Mutating a nanobody against a DUF86 domain-containing protein

A glutamate projected from a helix of the target, a DUF86 domain-containing protein from a Flavobacteriales bacterium, and faced the CDR2 of a designed nanobody. All structures and binding outcomes described here were computed rather than measured.

Target sequence: MDRSAKYWSDILTAIGEIEGFVADIDTLNVYIRDVKTKRAVERGLAIIGEAVGKLTKERPDVPLESAQAIVGMRNRLIHSYDNVDDRIVWEVVRNHLPALKVVAQRQLGGS

Starting nanobody sequence: EVQLVESGGGVVQPGGSLRLSCVASRITERLPLMAWYRQTPGNQRDWLATILGDTLPSYADSVKGRFTVSRDNAKNTVYLQMNSLRPEDTALYYCRDDYYGYWGQGTLVTVSS

Computed backbone of the complex, before any changes:
């Protein structure tokens, strides 16, 4: 139980950082060309993917609809064998992290 | 500059289906990231679906299982197949090129009995 709260907290912290990194970026073509931001986002996603992977095992009762996409992204980022696909990273950040944020907030806010 | 034109909106009964089209013109290359959004009065545009490249879709939870995004590169056209429509699906539907940030003008879908 205490360990789950740490994972939820790590997820929220990393999402908040990523939101800051991309705050002024609204399109993929700008993101792709910003190498500094890409590396920062990739590190944040690795942290999120690790926490989500642990939560999926420890709290299978909590639905994480984006978990497969997020864990899959983390695995690609860790294994240099596969090229990082910036389109998939951008899709996760733009369209999957918001849903995960809501779940993490609910879990930490006593919901 | 890229121009996007939506079509296929109209009036349909609950449970009905519509297929929206988005034709892209004034392009020199395939657009790698196309998306559909919708907007109700007084609200921000809501993301619905994205097609990454030619074949990899992603959906918002609210439409997953009912809507299907697809692409015909020969016609530079992206589609949104909308099934099992509900009154809350009533909105102005936009396509967007998420790579460059261009929007279409929108096509209206009304779901009412």
């Amino acid at each position: 139980m205490d360990r789950s709260a740490k994972y939820w907290s790590d997820i929220l912290t990393a999402i908040g950082e990523i939101e800051g990194f991309v705050a002024d970026i609204d399109t993929l073509n700008v993101y792709i060309r910003d190498v500094k931001t890409k590396r920062a986002v990739e590190r944040g996603l690795a942290i999120i993917g690790e926490a989500v992977g642990k939560l999926t095992k420890e709290r299978p009762d909590v639905p994480l609809e984006s978990a497969q996409a997020i864990v899959g992204m983390r695995n690609r980022l860790i294994h240099s064998y596969d090229n990082v696909d910036d389109r998939i990273v951008w899709e996760v950040v733009r369209n999957h992290l918001p849903a995960l944020k809501v779940v993490a907030q609910r879990q930490l806010g006593g919901s | 500059e890229v121009q996007l034109v939506e079509s296929g909106g109209g009036v349909v009964q609950p449970g009905g289906s519509l297929r929206l089209s988005c034709v892209a013109s004034r392009i020199t290359e395939r657009l790698p990231l196309m998306a559909w959004y919708r907007q109700t009065p007084g609200n921000q545009r809501d993301w619905l679906a994205t097609i990454l490249g030619d074949t990899l879709p992603s959906y918002a939870d609210s439409v997953k299982g009912r809507f299907t995004v697809s692409r015909d590169n020969a016609k530079n056209t992206v589609y949104l197949q909308m099934n099992s429509l509900r009154p809350e699906d009533t909105a102005l539907y936009y396509c967007r090129d998420d790579y460059y940030g261009y929007w279409g003008q929108g096509t209206l879908v009304t779901v009412s009995s």

Residues were numbered sequentially along each chain, not by an antibody scheme. The glutamate was the target's E91, and a neighbouring stretch of the target, D26 to N29, met the binder's CDR3. Each mutant was compared with the parent, the best design up to that point.

Y100R replaced a CDR3 tyrosine that only grazed the target's T27 and N29. In the prediction, it appeared to impair binding severely. No reliable binding mode emerged, and such light contacts did not explain so large a loss.

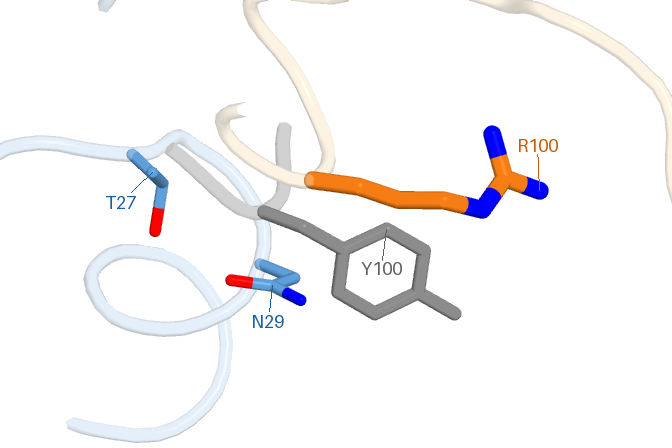
Y100R beside the target's T27 and N29, with the old side chain gray, the new one orange and target residues blue. Here and below, any dashes link polar atoms that lie close in one sampled model; the text counts only contacts that most of the models share.

S58F/Y100R added a change at CDR2's S58, which hydrogen-bonded to the target's E91 and H96. The predicted association seemed to deteriorate sharply, leaving the binder's position uncertain. Since Y100R had done this alone, the mutant revealed little about F58.

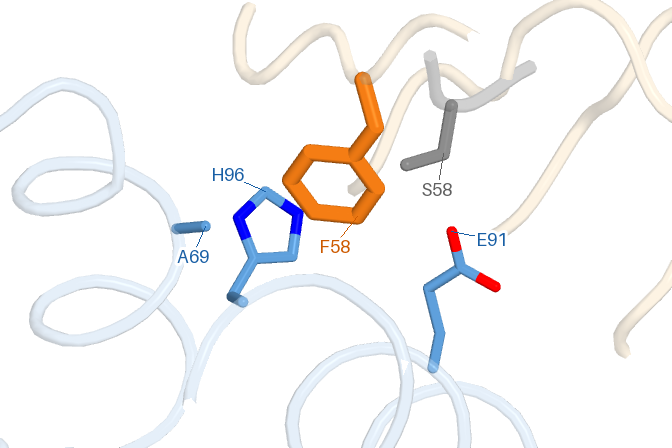
S58F with the target's A69, E91 and H96.

D98M altered a CDR3 residue whose backbone hydrogen-bonded to that of the target's L28. It made predicted binding far weaker, with no dependable complex. Methionine could form the same backbone bond, so the aspartate may have helped to shape the loop.

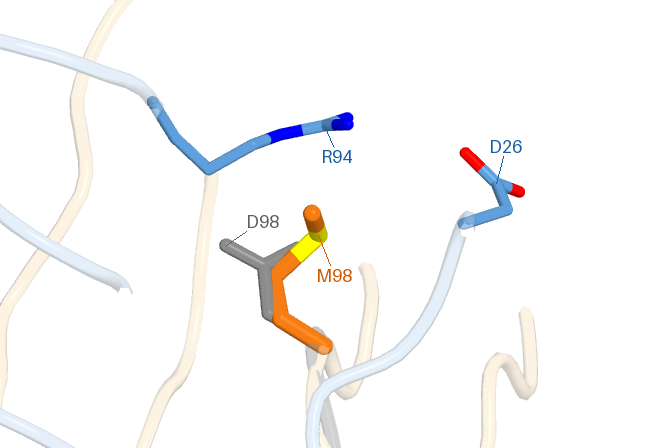
D98M with the target's D26 and R94.

P32A/Y100R changed both the CDR3 tyrosine and a CDR1 proline that brushed the target's R87. With this pair present, the binder's modelled hold loosened greatly. Its placement was unresolved, and the cost of losing the rigid proline could not be separated from that of Y100R.

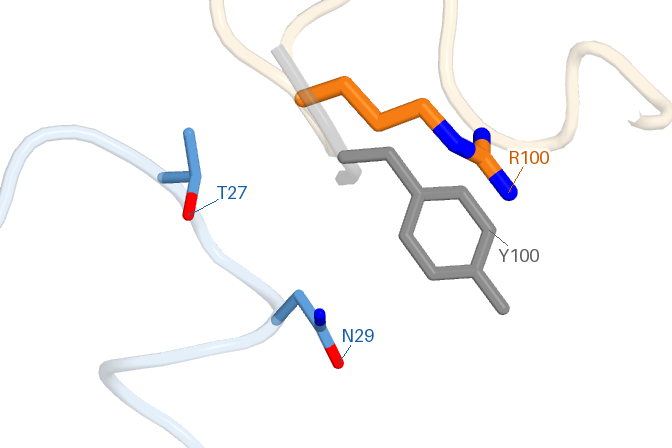
Y100R with the target's T27 and N29.

L33F enlarged a CDR1 leucine that rested against the target's L28. After this mutation, the binder was predicted to bind much more loosely. No new contacts could be trusted, but a broad, stiff ring may have fitted the space poorly.

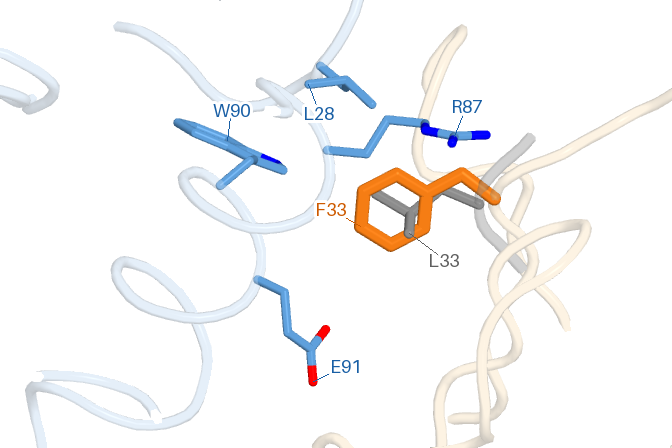
L33F with the target's L28, R87, W90 and E91.

Y99S shortened a CDR3 tyrosine that lay against the target's L28 and N29 and shared a backbone hydrogen bond with N29. It appeared to impair predicted binding badly, and no convincing complex formed. Serine presumably could not replace the surface that the ring had covered.

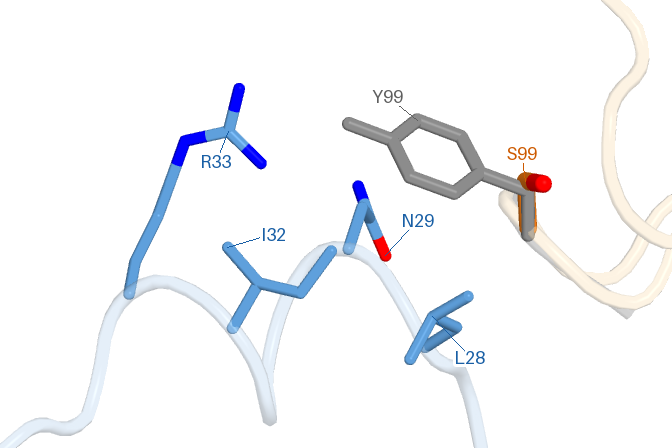
Y99S, overlaid on the parent's pose, with the target's L28, N29, I32 and R33.

G53F put a ring on a CDR2 glycine at the fringe of the target's R87. The computed association seemed to deteriorate steeply, and the binder found no clear position. The turn may have needed glycine's flexibility or lacked room for a side chain.

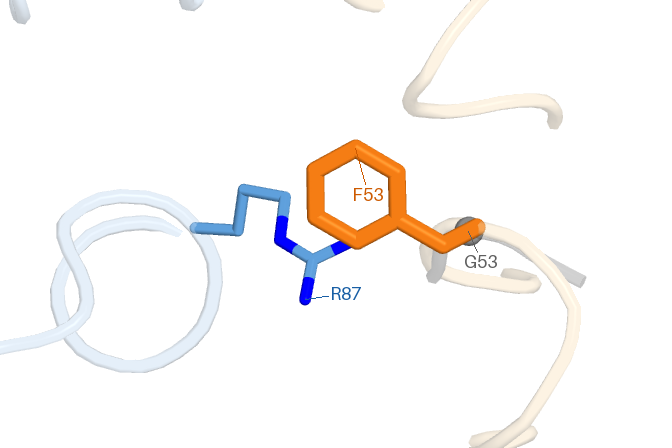
G53F, overlaid on the parent's pose, with the target's R87.

G101K replaced a CDR3 glycine in faint contact with the target's T27. It made modelled binding much weaker. The resulting arrangement was too uncertain to interpret, although a long, charged side chain could have crowded the loop.

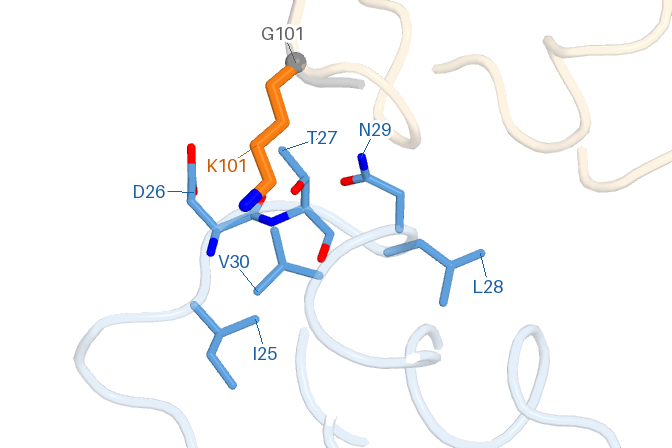
G101K, overlaid on the parent's pose, with the target's I25 through V30.

T50I changed a CDR2 threonine nestled against the target's E91. With I50 present, the predicted hold loosened drastically, and no credible pose remained. Isoleucine kept the branched shape but added bulk and removed a hydroxyl, probably a poor exchange beside a carboxylate.

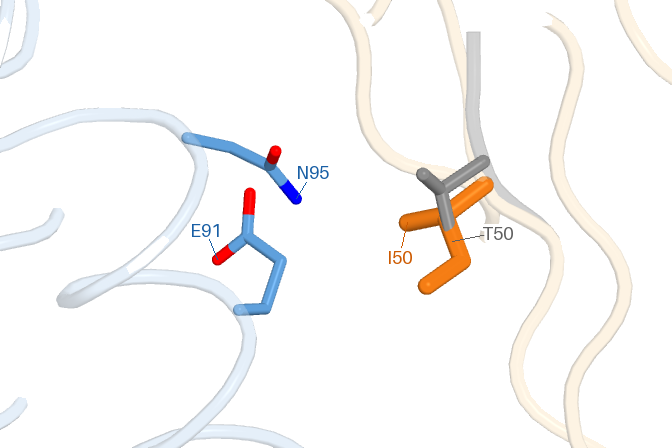
T50I with the target's E91 and N95.

S58D made an acid of the serine that bonded to the target's E91 and H96. The binder was then expected to bind far more loosely. Its contacts could not be assigned, but repulsion between D58 and E91 was a plausible cause.

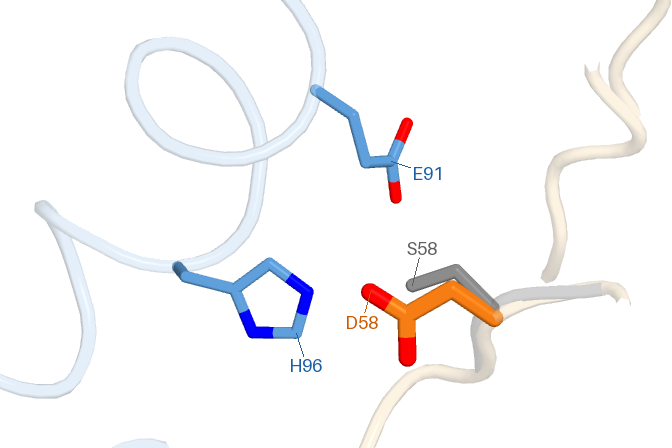
S58D, overlaid on the parent's pose, with the target's E91 and H96.

D98L returned to the aspartate whose backbone paired with the target's L28. It appeared to impair computed binding heavily, yielding no trustworthy complex. Both hydrophobic replacements had now fared alike, suggesting a need for a short polar side chain that the contacts alone did not explain.

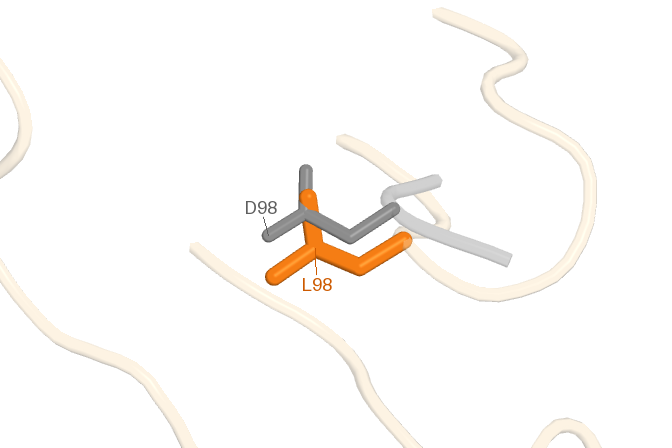
D98L, with no target residue close enough to be drawn.

P32Y exchanged the proline skimming the target's R87 for a large aromatic residue. The modelled association seemed to deteriorate greatly, and the binding mode became unclear. Added bulk or the loss of proline's backbone constraint may have disturbed CDR1.

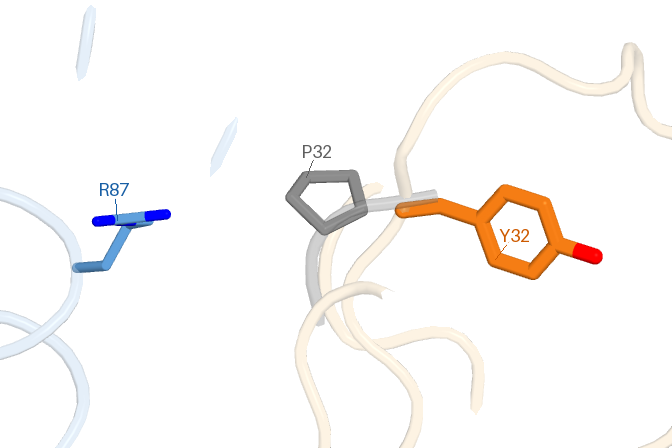
P32Y with the target's R87.

S58F/Y99H changed the serine facing the target's E91 and H96 and the tyrosine covering its L28 and N29. The pair made predicted binding far weaker, with no settled orientation. Neither mutation was isolated, though the result of Y99S suggested that the smaller, more polar histidine was a poor substitute.

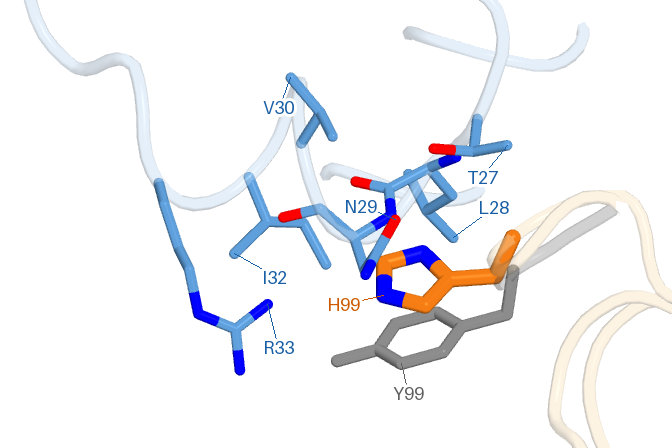
Y99H, overlaid on the parent's pose, with the target's T27 to V30, I32 and R33.

L52I/S58F combined the same serine mutation with a change to a CDR2 leucine that leaned on the target's R87, I88 and E91. With both present, the binder's predicted hold tightened, and this mutant became the parent. I52 kept the leucine's partners, while F58 gave up the serine's hydrogen bonds and packed against the target's A69, E91 and H96. The binder's framework residue D61 also came against the target's E65, despite their like charges. Broader coverage by the ring may have outweighed the lost bonds, but the gain could be credited only to the pair.

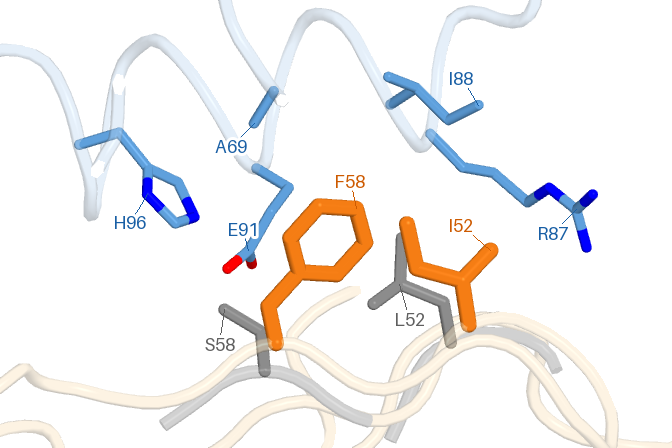
L52I/S58F with the target's A69, R87, I88, E91 and H96.

L33F/Y100R, made in the new parent, replaced the leucine on the target's L28 and the tyrosine near its T27 and N29. Afterwards the binder was expected to bind much more loosely, and it could not be placed with confidence. Each mutation had been damaging alone in the starting design, so either could have been responsible.

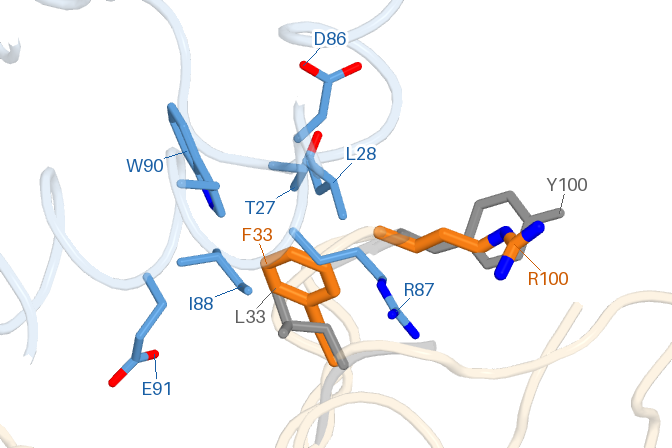
L33F/Y100R, overlaid on the parent's pose, with the target's T27, L28, D86, R87, I88, W90 and E91.

Y100R was then made alone in this parent, again removing the tyrosine at the edge of the target's T27 and N29. It appeared to impair predicted binding profoundly, with no reliable pose. The altered CDR2 had not compensated, perhaps because the tyrosine supported CDR3 itself or because positive charge was unwelcome there.

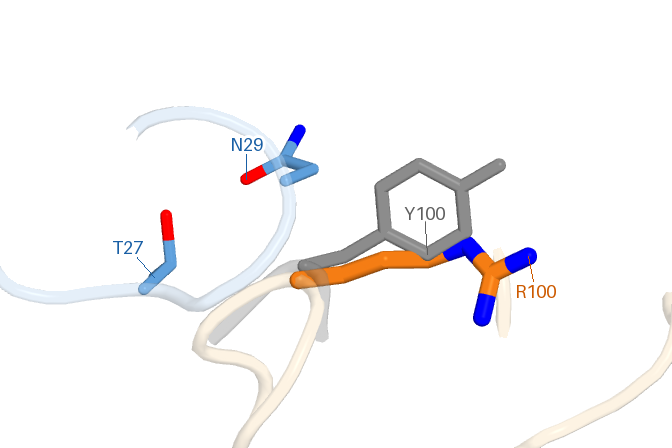
Y100R, overlaid on the parent's pose, with the target's T27 and N29.

L33M changed the CDR1 leucine whose only target partner had been L28. The predicted association seemed to improve, and the mutation was kept. M33 still touched L28 but also reached the target's R87, W90 and E91, linking the two parts of the site. Its slender, flexible chain probably extended into a space that leucine left unfilled and phenylalanine could not comfortably enter.

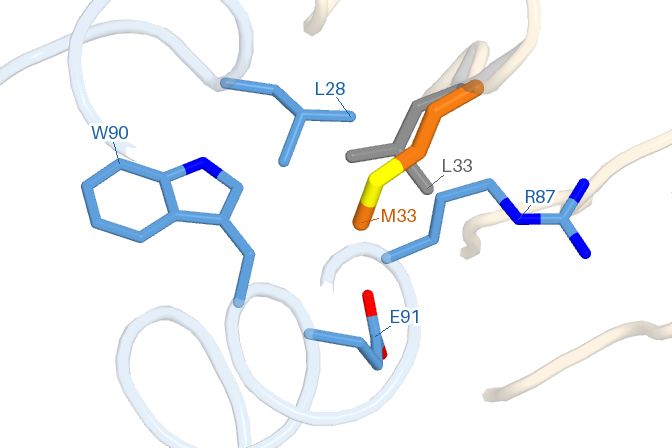
L33M with the target's L28, R87, W90 and E91.

The best design was L33M/L52I/S58F, predicted with a confident interface to bind far better than the starting nanobody.

Final nanobody sequence: EVQLVESGGGVVQPGGSLRLSCVASRITERLPMMAWYRQTPGNQRDWLATIIGDTLPFYADSVKGRFTVSRDNAKNTVYLQMNSLRPEDTALYYCRDDYYGYWGQGTLVTVSS

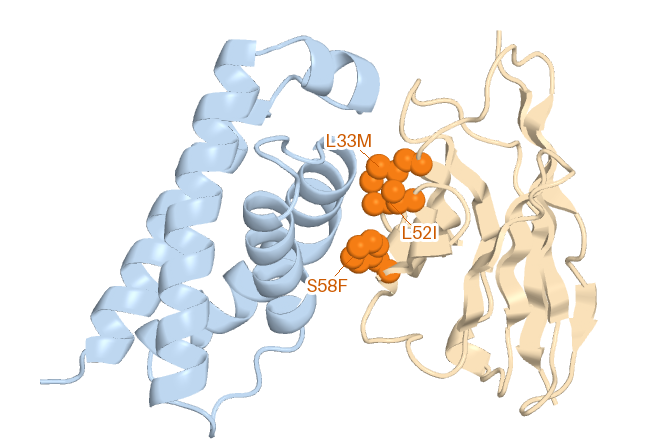
The whole final complex, with the target pale blue, the binder pale orange and the side chains that differ from the start as orange spheres.

The predictions favored a binder that surrounded the target's E91 with nonpolar surface while offering it a polar partner. In the final model, the binder's flexible M33 spanned the target's L28, R87, W90 and E91, and its aromatic F58 covered E91 and H96. The hydroxyl-bearing T50 hydrogen-bonded to the target's E91 and N95. The binder's aliphatic I52 packed on R87 and I88, its L56 on I88, and its W47 on N95 and H96.

At the other part of the site, the predictions favored the original CDR3. Its R96 formed a salt bridge with the target's D26, its D98 and Y99 made backbone hydrogen bonds to L28 and N29, and the Y99 ring covered both residues. The binder changes they disfavored were phenylalanine at 33, isoleucine at 50, an acid at 58, hydrophobic residues at 98 and serine at 99. They also argued against large or charged replacements for P32, G53, Y100 and G101, even though these residues scarcely met the target.